# An antibody Fv against an SH3 domain-binding glutamic acid-rich-like protein

Picture a phenylalanine on a helix, its greasy ring next door to a histidine. It belongs to our target, the SH3 domain-binding glutamic acid-rich-like protein from Sedentaria. Every structure and outcome here is computed, not measured.

Here is the target: MVIKVYVSLVSGNVLMKVKQEHIRRILDVKKIPYEEIDLASPMCKEEKKFMQEKLKMAEEDLPALPPQIFKDKEHRGDYDGFFHALEAEELYSYLDIDVPKHEVEYIRKLESHRA

And here is our starting Fv: VH: EVQLVQSGAEVKKPGASVKVSCKASGYDFKFSYIYWVRQAPGQGLEWIGEILIDSSYTNFNEKFKSRATLTVDTSTSTAYLELSSLRSEDTAVYYCARGRPFKYWGQGTLVTVSS VL: DIQMTQSPSSLSASVGDRVTITCKASQNIRNYLAWFQQKPGKAPKGLIYSASKLQSGVPSRFSGSGSGTDFTLTISSLQPEDFATYYCQQYGSNPRTFGQGTKVEIK

Predicted complex (target, then binder):
Amino acid sequence: MVIKVYVSLVSGNVLMKVKQEHIRRILDVKKIPYEEIDLASPMCKEEKKFMQEKLKMAEEDLPALPPQIFKDKEHRGDYDGFFHALEAEELYSYLDIDVPKHEVEYIRKLESHRA
Amino acid sequence: EVQLVQSGAEVKKPGASVKVSCKASGYDFKFSYIYWVRQAPGQGLEWIGEILIDSSYTNFNEKFKSRATLTVDTSTSTAYLELSSLRSEDTAVYYCARGRPFKYWGQGTLVTVSS
Amino acid sequence: DIQMTQSPSSLSASVGDRVTITCKASQNIRNYLAWFQQKPGKAPKGLIYSASKLQSGVPSRFSGSGSGTDFTLTISSLQPEDFATYYCQQYGSNPRTFGQGTKVEIK
Repeated sequence: MVIKVYVSLVSGNVLMKVKQEHIRRILDVKKIPYEEIDLASPMCKEEKKFMQEKLKMAEEDLPALPPQIFKDKEHRGDYDGFFHALEAEELYSYLDIDVPKHEVEYIRKLESHRA
Repeated sequence: EVQLVQSGAEVKKPGASVKVSCKASGYDFKFSYIYWVRQAPGQGLEWIGEILIDSSYTNFNEKFKSRATLTVDTSTSTAYLELSSLRSEDTAVYYCARGRPFKYWGQGTLVTVSS
Repeated sequence: DIQMTQSPSSLSASVGDRVTITCKASQNIRNYLAWFQQKPGKAPKGLIYSASKLQSGVPSRFSGSGSGTDFTLTISSLQPEDFATYYCQQYGSNPRTFGQGTKVEIK
């Protein structure tokens, strides 16, 4: 099982670059394995086609811009979804991956603080 | 536990600047945002902007963008809001916040602008 | 900017009453809606995020519902400590915006 982050590294969009870098830093620090797919790379034509087809067929209301996050072939969401999951401390369930051992006790404390 | 402790009340004259500090402590994911919100006396809440702690990337409410500066000192875990060209309508309690959409709030800093 | 309109602006209720506050967004914000409680002289306190998810430590008598443009905060059995002003906030689009507030007074 592999987390894939579809990005565009040559985009002139400053906000897009910040979002992509933020996802990368969080995944790196949390030691979550992932593969970054640069849609601007000529070597990624098949990945670009996959993402365009997947998002076109699933899209109902909004254009699908990088970054986009997948687990294997299942779309997990965009930056807004990722960040809201991070802020809600639900990132691991959002990505559909196991909670790392070093965070299990912390997650238990959060769950025990419910009213 | 997460705490946000803000600097003390300030009295300023029109045209001056003010710098409010917000020191974070407790369990801390350094990849979160610090949010800034204000509340004029007897009024509702108004979002000023946000800063991403580890990169200093900022987003502003356009209303404040020309007069507001957000900074972070990561060595002291302290965020700063500086608001310049103060007017009487800038009299408000200024709050910092962080966590699951604004779960944790500072105690507030009253800024009074009067001639 | 996305305007957030709360209804009612104020209400009076008795302990034990069911209280409902609504919040309407001028554009679709999906479920990026939070609710806050503020008591006089205090900082706001988060209650609900993602429209319906309860913040940790918040009593279960609070609940949120809705998506898109229409949202509701419900207090199932009002308690004396619940008199406060309640705000909704959208965080689906920049700038983040708050409703004007709903003051809940206990008779």

Numbering runs sequentially along each chain. Binder residues carry VH or VL; all others are the target's. Each trial modifies the best design so far, which we call the template.

## VH Phe31Asp

We begin in CDR-H1, trading a ring for an acid. The starting design has no reliable pose, so the old contacts are unknown. Set against the template, the variant's predicted binding is inferior. It cannot be placed either, leaving the cause open.

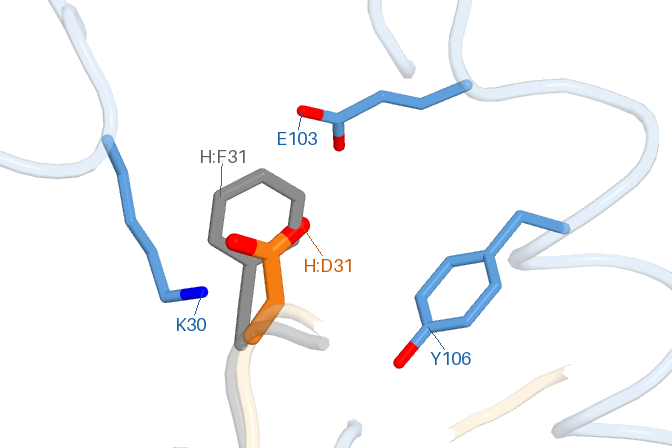
VH Phe31Asp near Lys30, Glu103 and Tyr106, with the old side chain gray, the new one orange and target residues blue. Throughout, dashed lines are the polar contacts of just the one model drawn; a bond that most other predictions lack is treated as absent in the text.

## VL Tyr32Thr and Tyr49Arg

Next come two tyrosines with unknown contacts, in CDR-L1 and the framework respectively. Carrying both swaps, the modelled complex appears less stable. No pose emerges, and we cannot apportion the blame.

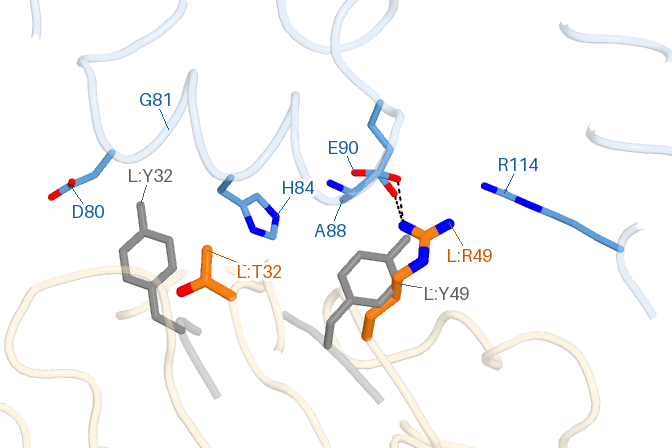
VL Tyr32Thr and Tyr49Arg near Asp80, His84 and Glu90.

## VH Phe29Ile and VL Tyr32His

Here CDR-H1 and CDR-L1 each change an aromatic residue whose partners we cannot see. Bearing this pair, the Fv is predicted to bind less strongly. Its position remains too uncertain to say why.

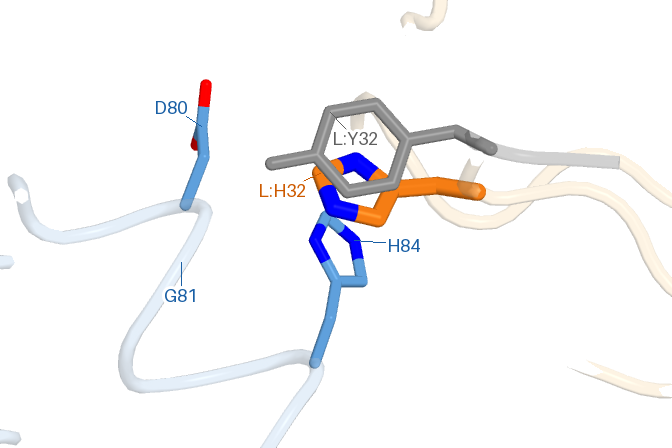
VL Tyr32His near Asp80, Gly81 and His84.

## VH Phe29Ile

Now take that CDR-H1 swap alone, still without contacts to guide us. Predicted binding falls below the template's, again with no trustworthy pose. This swap is unfavorable by itself, for reasons we cannot see.

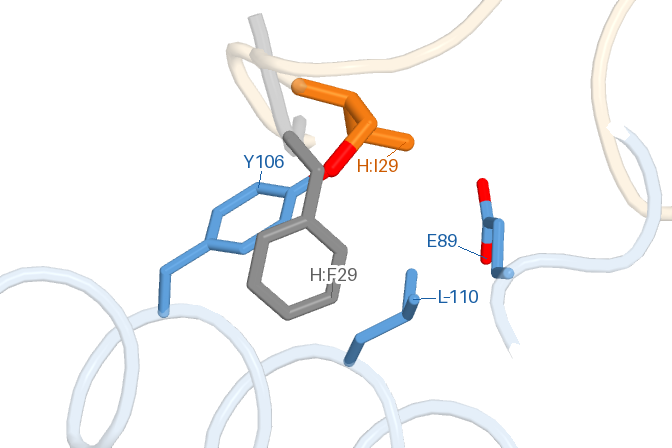
VH Phe29Ile near Glu89, Tyr106 and Leu110.

## VH Arg100His and VL Arg30Tyr

Two arginines with no assignable contacts, in CDR-H3 and CDR-L1, become rings. The modelled complex appears more stable, and this becomes our template.

We now have a pose. VH His100 rests against Asp80 and Phe83, hydrogen-bonds to Asp80, and makes a backbone hydrogen bond with His84. VL Tyr30 lies against Pro63. Rings may fit these surfaces better than long, flexible cations, but the swaps share the credit.

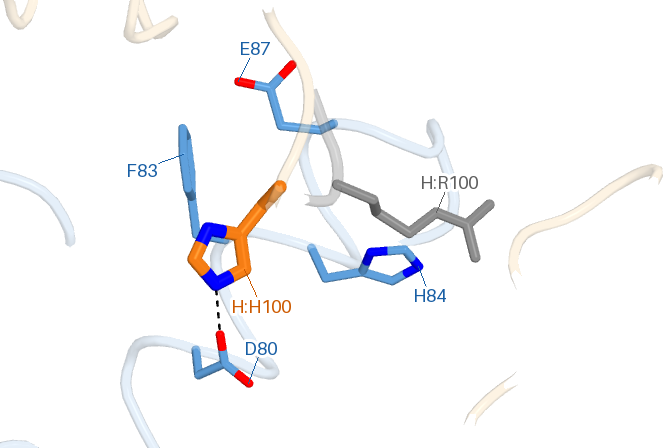
VH Arg100His near Asp80, Phe83, His84 and Glu87.

## VH Tyr57Ser

In CDR-H2, this tyrosine leans on Val18. With serine, the Fv is expected to bind less strongly, and the pose becomes uncertain. Serine is probably too small and polar to cover the valine.

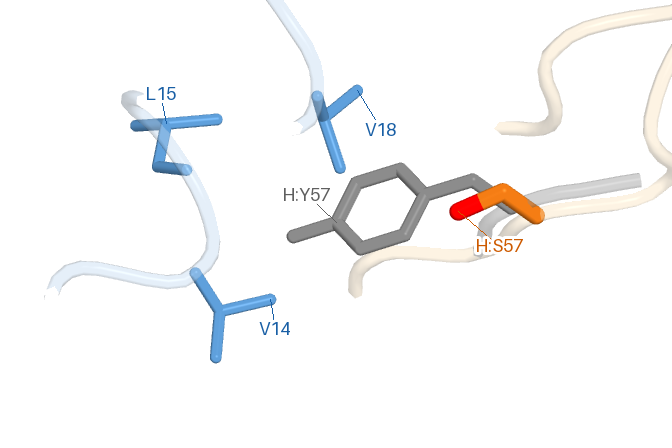
VH Tyr57Ser near Val14, Leu15 and Val18.

## VH Tyr57Arg

Suppose the same ring on Val18 becomes a long cation. Against the template, predicted binding is far inferior, with no dependable pose. A charge presumably sits badly on this hydrophobic stretch of helix.

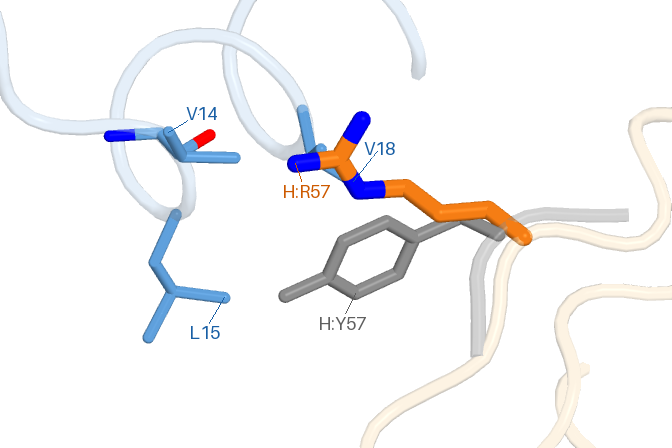
VH Tyr57Arg near Val14, Leu15 and Val18.

## VH Gly99Tyr

This CDR-H3 glycine only grazes Glu87. Carrying tyrosine, the modelled complex appears less stable. The new ring meets Phe83 and His84 and hydrogen-bonds to the latter, but the Fv shifts. VH Ser32 loses its hydrogen bond to Glu87, and VH His100 lets go of Asp80. The added bulk seems to cost more than it buys.

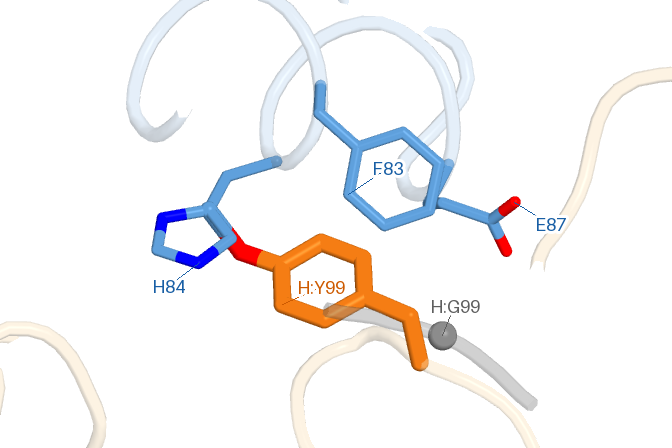
VH Gly99Tyr near Phe83, His84 and Glu87.

## VH Tyr33Asn

Back in CDR-H1, this tyrosine sits against Phe83. Bearing asparagine, the Fv is predicted to bind far less strongly and has no settled pose. A small amide likely cannot replace the ring-to-ring contact.

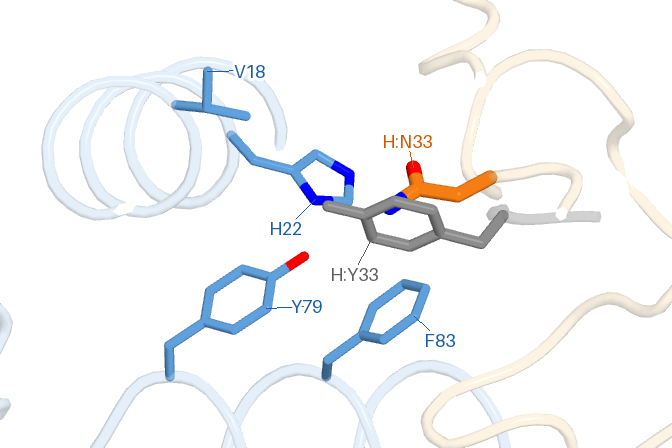
VH Tyr33Asn near Val18, His22, Tyr79 and Phe83.

## VL Tyr32Phe

This CDR-L1 tyrosine touches Pro63 and hydrogen-bonds to Asp78, and the swap removes only its hydroxyl. Predicted binding proves far inferior to the template's, and the pose dissolves. Asp78 apparently needs a polar partner.

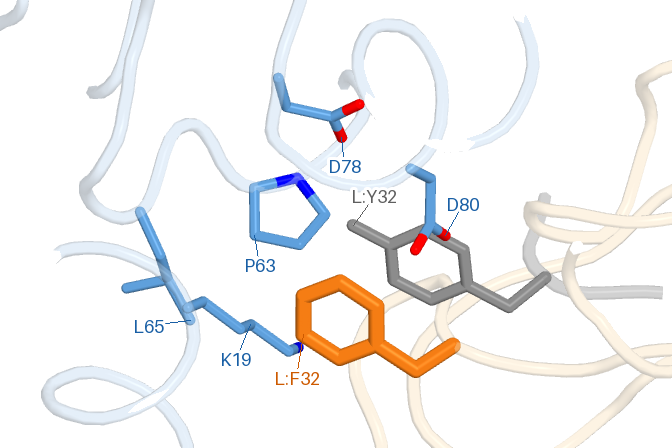
VL Tyr32Phe near Pro63, Asp78 and Asp80.

## VH Tyr57Phe

Now remove the hydroxyl from the CDR-H2 ring on Val18. The modelled complex appears more stable, so we carry this forward. Phenylalanine covers both Val14 and Val18, while VL Ser67 gains a hydrogen bond to Asp61. Taken with serine and arginine, this suggests the patch prefers a large, nonpolar partner.

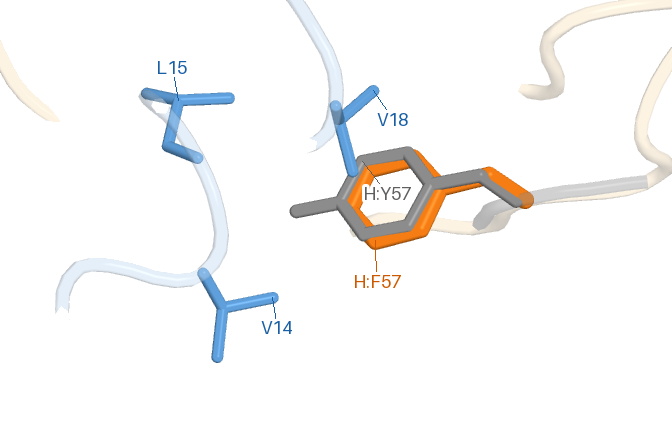
VH Tyr57Phe near Val14, Leu15 and Val18.

## VH Phe31Leu and Phe57Leu

VH Phe31 nestles against Ile26, Val29 and Leu86, its backbone hydrogen-bonded to His22, while VH Phe57 covers Val14 and Val18. With leucine at both, the Fv is expected to bind far less strongly.

VH Leu31 misses Leu86, and VH Leu57 hardly reaches Val18. The pose moves: VH Gly99 gains a backbone hydrogen bond to Glu87, but VH Ser32 loses Glu87 and VH His100 loses contacts with His84. Leucine may be too small, though we cannot separate the swaps.

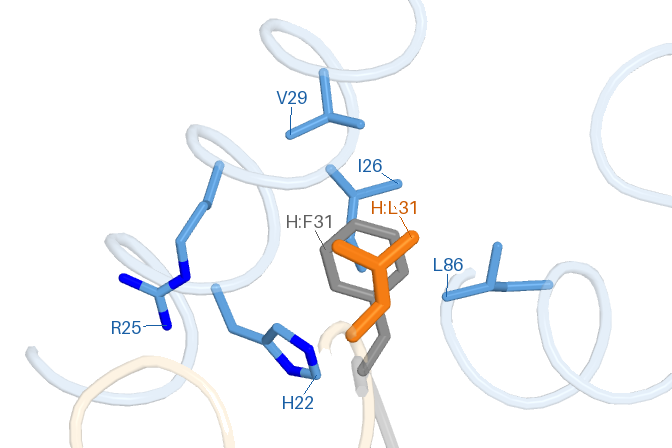
VH Phe31Leu near His22, Ile26, Val29 and Leu86.

## VH His100Tyr

This CDR-H3 histidine touches Asp80, Phe83 and His84, hydrogen-bonding to Asp80 and, through backbone, with His84. Set against the template, tyrosine gives inferior predicted binding. It still meets Asp80 and Phe83 but loses His84 and both bonds. The compact imidazole probably places its polar atoms better.

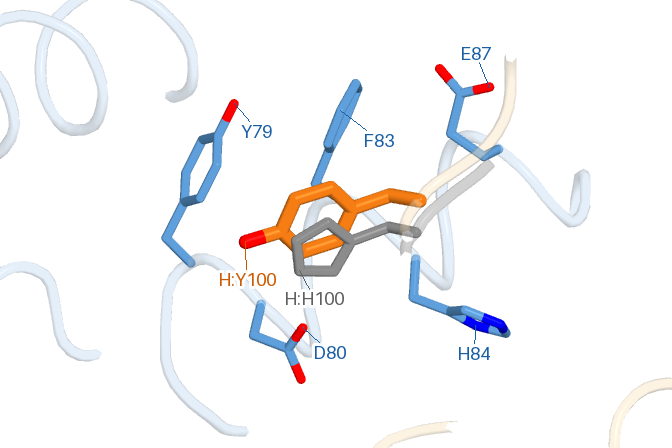
VH His100Tyr near Asp80, Phe83 and His84.

## VL Tyr32Lys

We return to the CDR-L1 tyrosine, now lying against Pro63 and Asp80 and hydrogen-bonded to Asp78. Carrying lysine, the modelled complex appears more stable and becomes the template.

Lysine keeps that packing and forms salt bridges with both aspartates, while VH Tyr33 gains a hydrogen bond to Tyr79. A long donor with a positive tip seems ideal here. Phenylalanine cannot donate, and threonine and histidine, tried only alongside other swaps, are shorter.

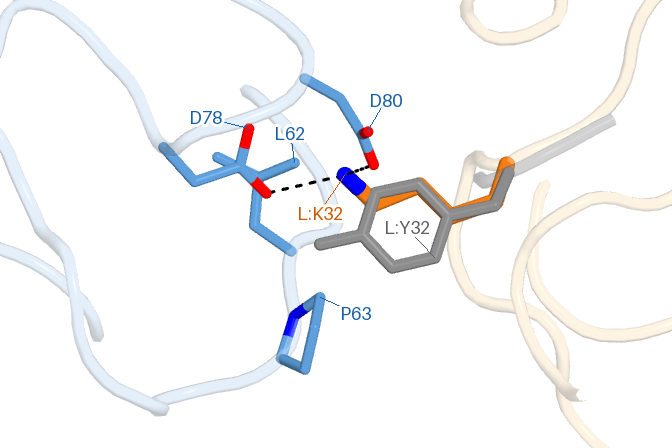
VL Tyr32Lys near Pro63, Asp78 and Asp80.

## VH Phe102Met

This CDR-H3 residue makes no lasting contact with the target. Bearing methionine, the Fv is predicted to bind more strongly, and we keep the swap. Methionine has no steady partner either, but VH His100 gains another hydrogen bond to His84. The effect may be indirect, through the loop's shape.

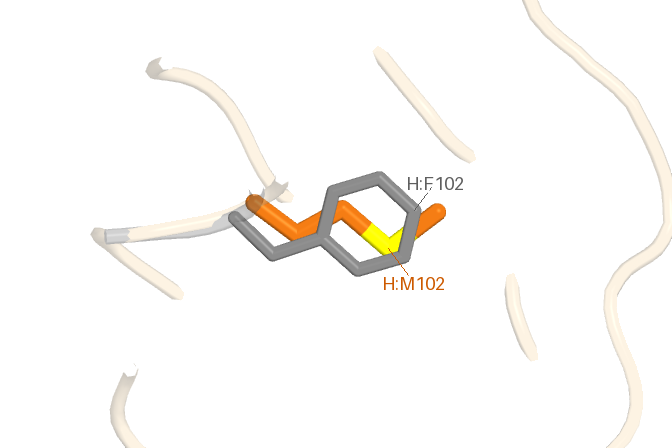
VH Phe102Met, with no target residue close enough to draw.

## VH Phe31Gly and Arg98Phe

VH Phe31 now lies against Arg25, Ile26 and Val29, keeping its backbone bond to His22. In CDR-H3, VH Arg98 forms a salt bridge with Glu87. With both replaced, predicted binding is far inferior to the template's, and no reliable pose remains. Losing the ring, the charge or both could explain it.

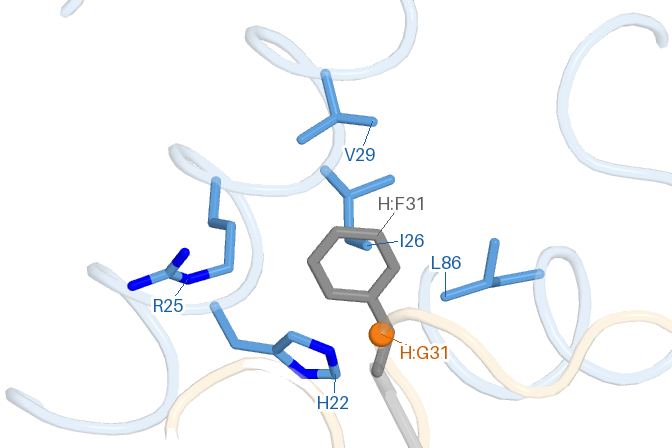
VH Phe31Gly near His22, Arg25, Ile26 and Val29.

## VH Phe31Met and Tyr33Ile

Take VH Phe31 again, on Arg25, Ile26 and Val29, together with VH Tyr33, which rests on Phe83 and hydrogen-bonds to Tyr79. Carrying these swaps, the modelled complex appears far less stable.

Methionine trades Arg25 for Lys30; isoleucine touches His22 and Phe83 but cannot bond to Tyr79. As the Fv shifts, VH Leu52 and VH Asn59 find new contacts, but VH Ser32 loses Glu87 and VH Phe57 leaves Val14 and Leu15. The two CDR-H1 rings may together hold the pose in place.

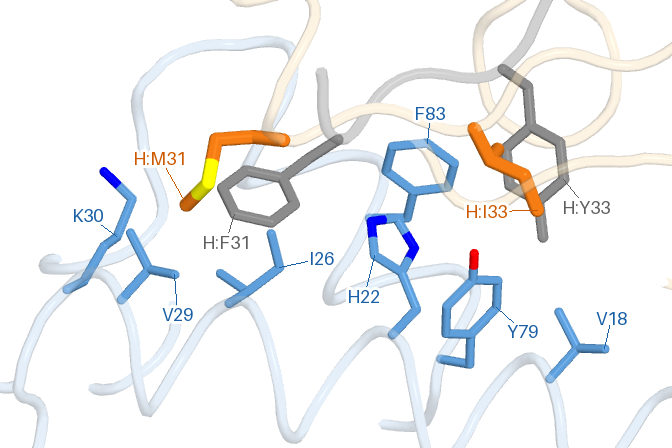
VH Phe31Met and Tyr33Ile near His22, Ile26, Val29, Tyr79 and Phe83.

## What this target wants

Our best design carries VH Tyr57Phe, Arg100His and Phe102Met, with VL Arg30Tyr and Tyr32Lys. Its predicted binding is far better than the starting design's, and its interface is modelled with confidence.

Here is its sequence: VH: EVQLVQSGAEVKKPGASVKVSCKASGYDFKFSYIYWVRQAPGQGLEWIGEILIDSSFTNFNEKFKSRATLTVDTSTSTAYLELSSLRSEDTAVYYCARGHPMKYWGQGTLVTVSS VL: DIQMTQSPSSLSASVGDRVTITCKASQNIYNKLAWFQQKPGKAPKGLIYSASKLQSGVPSRFSGSGSGTDFTLTISSLQPEDFATYYCQQYGSNPRTFGQGTKVEIK

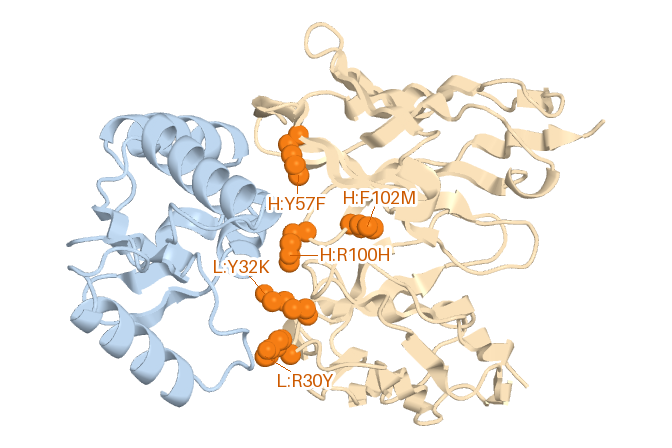
The final complex, target pale blue and binder pale orange, with side chains that differ from the start as orange spheres.

On the helices, the predictions favor rings: VH Phe31 on Ile26 and Val29, VH Tyr33 on Phe83 and Tyr79, and VH Phe57 on Val14, Leu15 and Val18. They favor a compact hydrogen-bonding ring, VH His100, at Asp80 and His84, with glycine before it and methionine at VH 102. VL Tyr30 covers the loop around Pro63.

Charged residues find complementary partners in the model. VL Lys32 pairs with Asp78 and Asp80, VH Arg98 with Glu87, VL Lys53 with Glu60, and VH Asp54 with Arg25, though only the lysine at VL 32 is tested alone.

The predictions discourage small or charged residues at VH 57, a purely nonpolar ring at VL 32, bulk at VH 99, and giving up the rings of CDR-H1.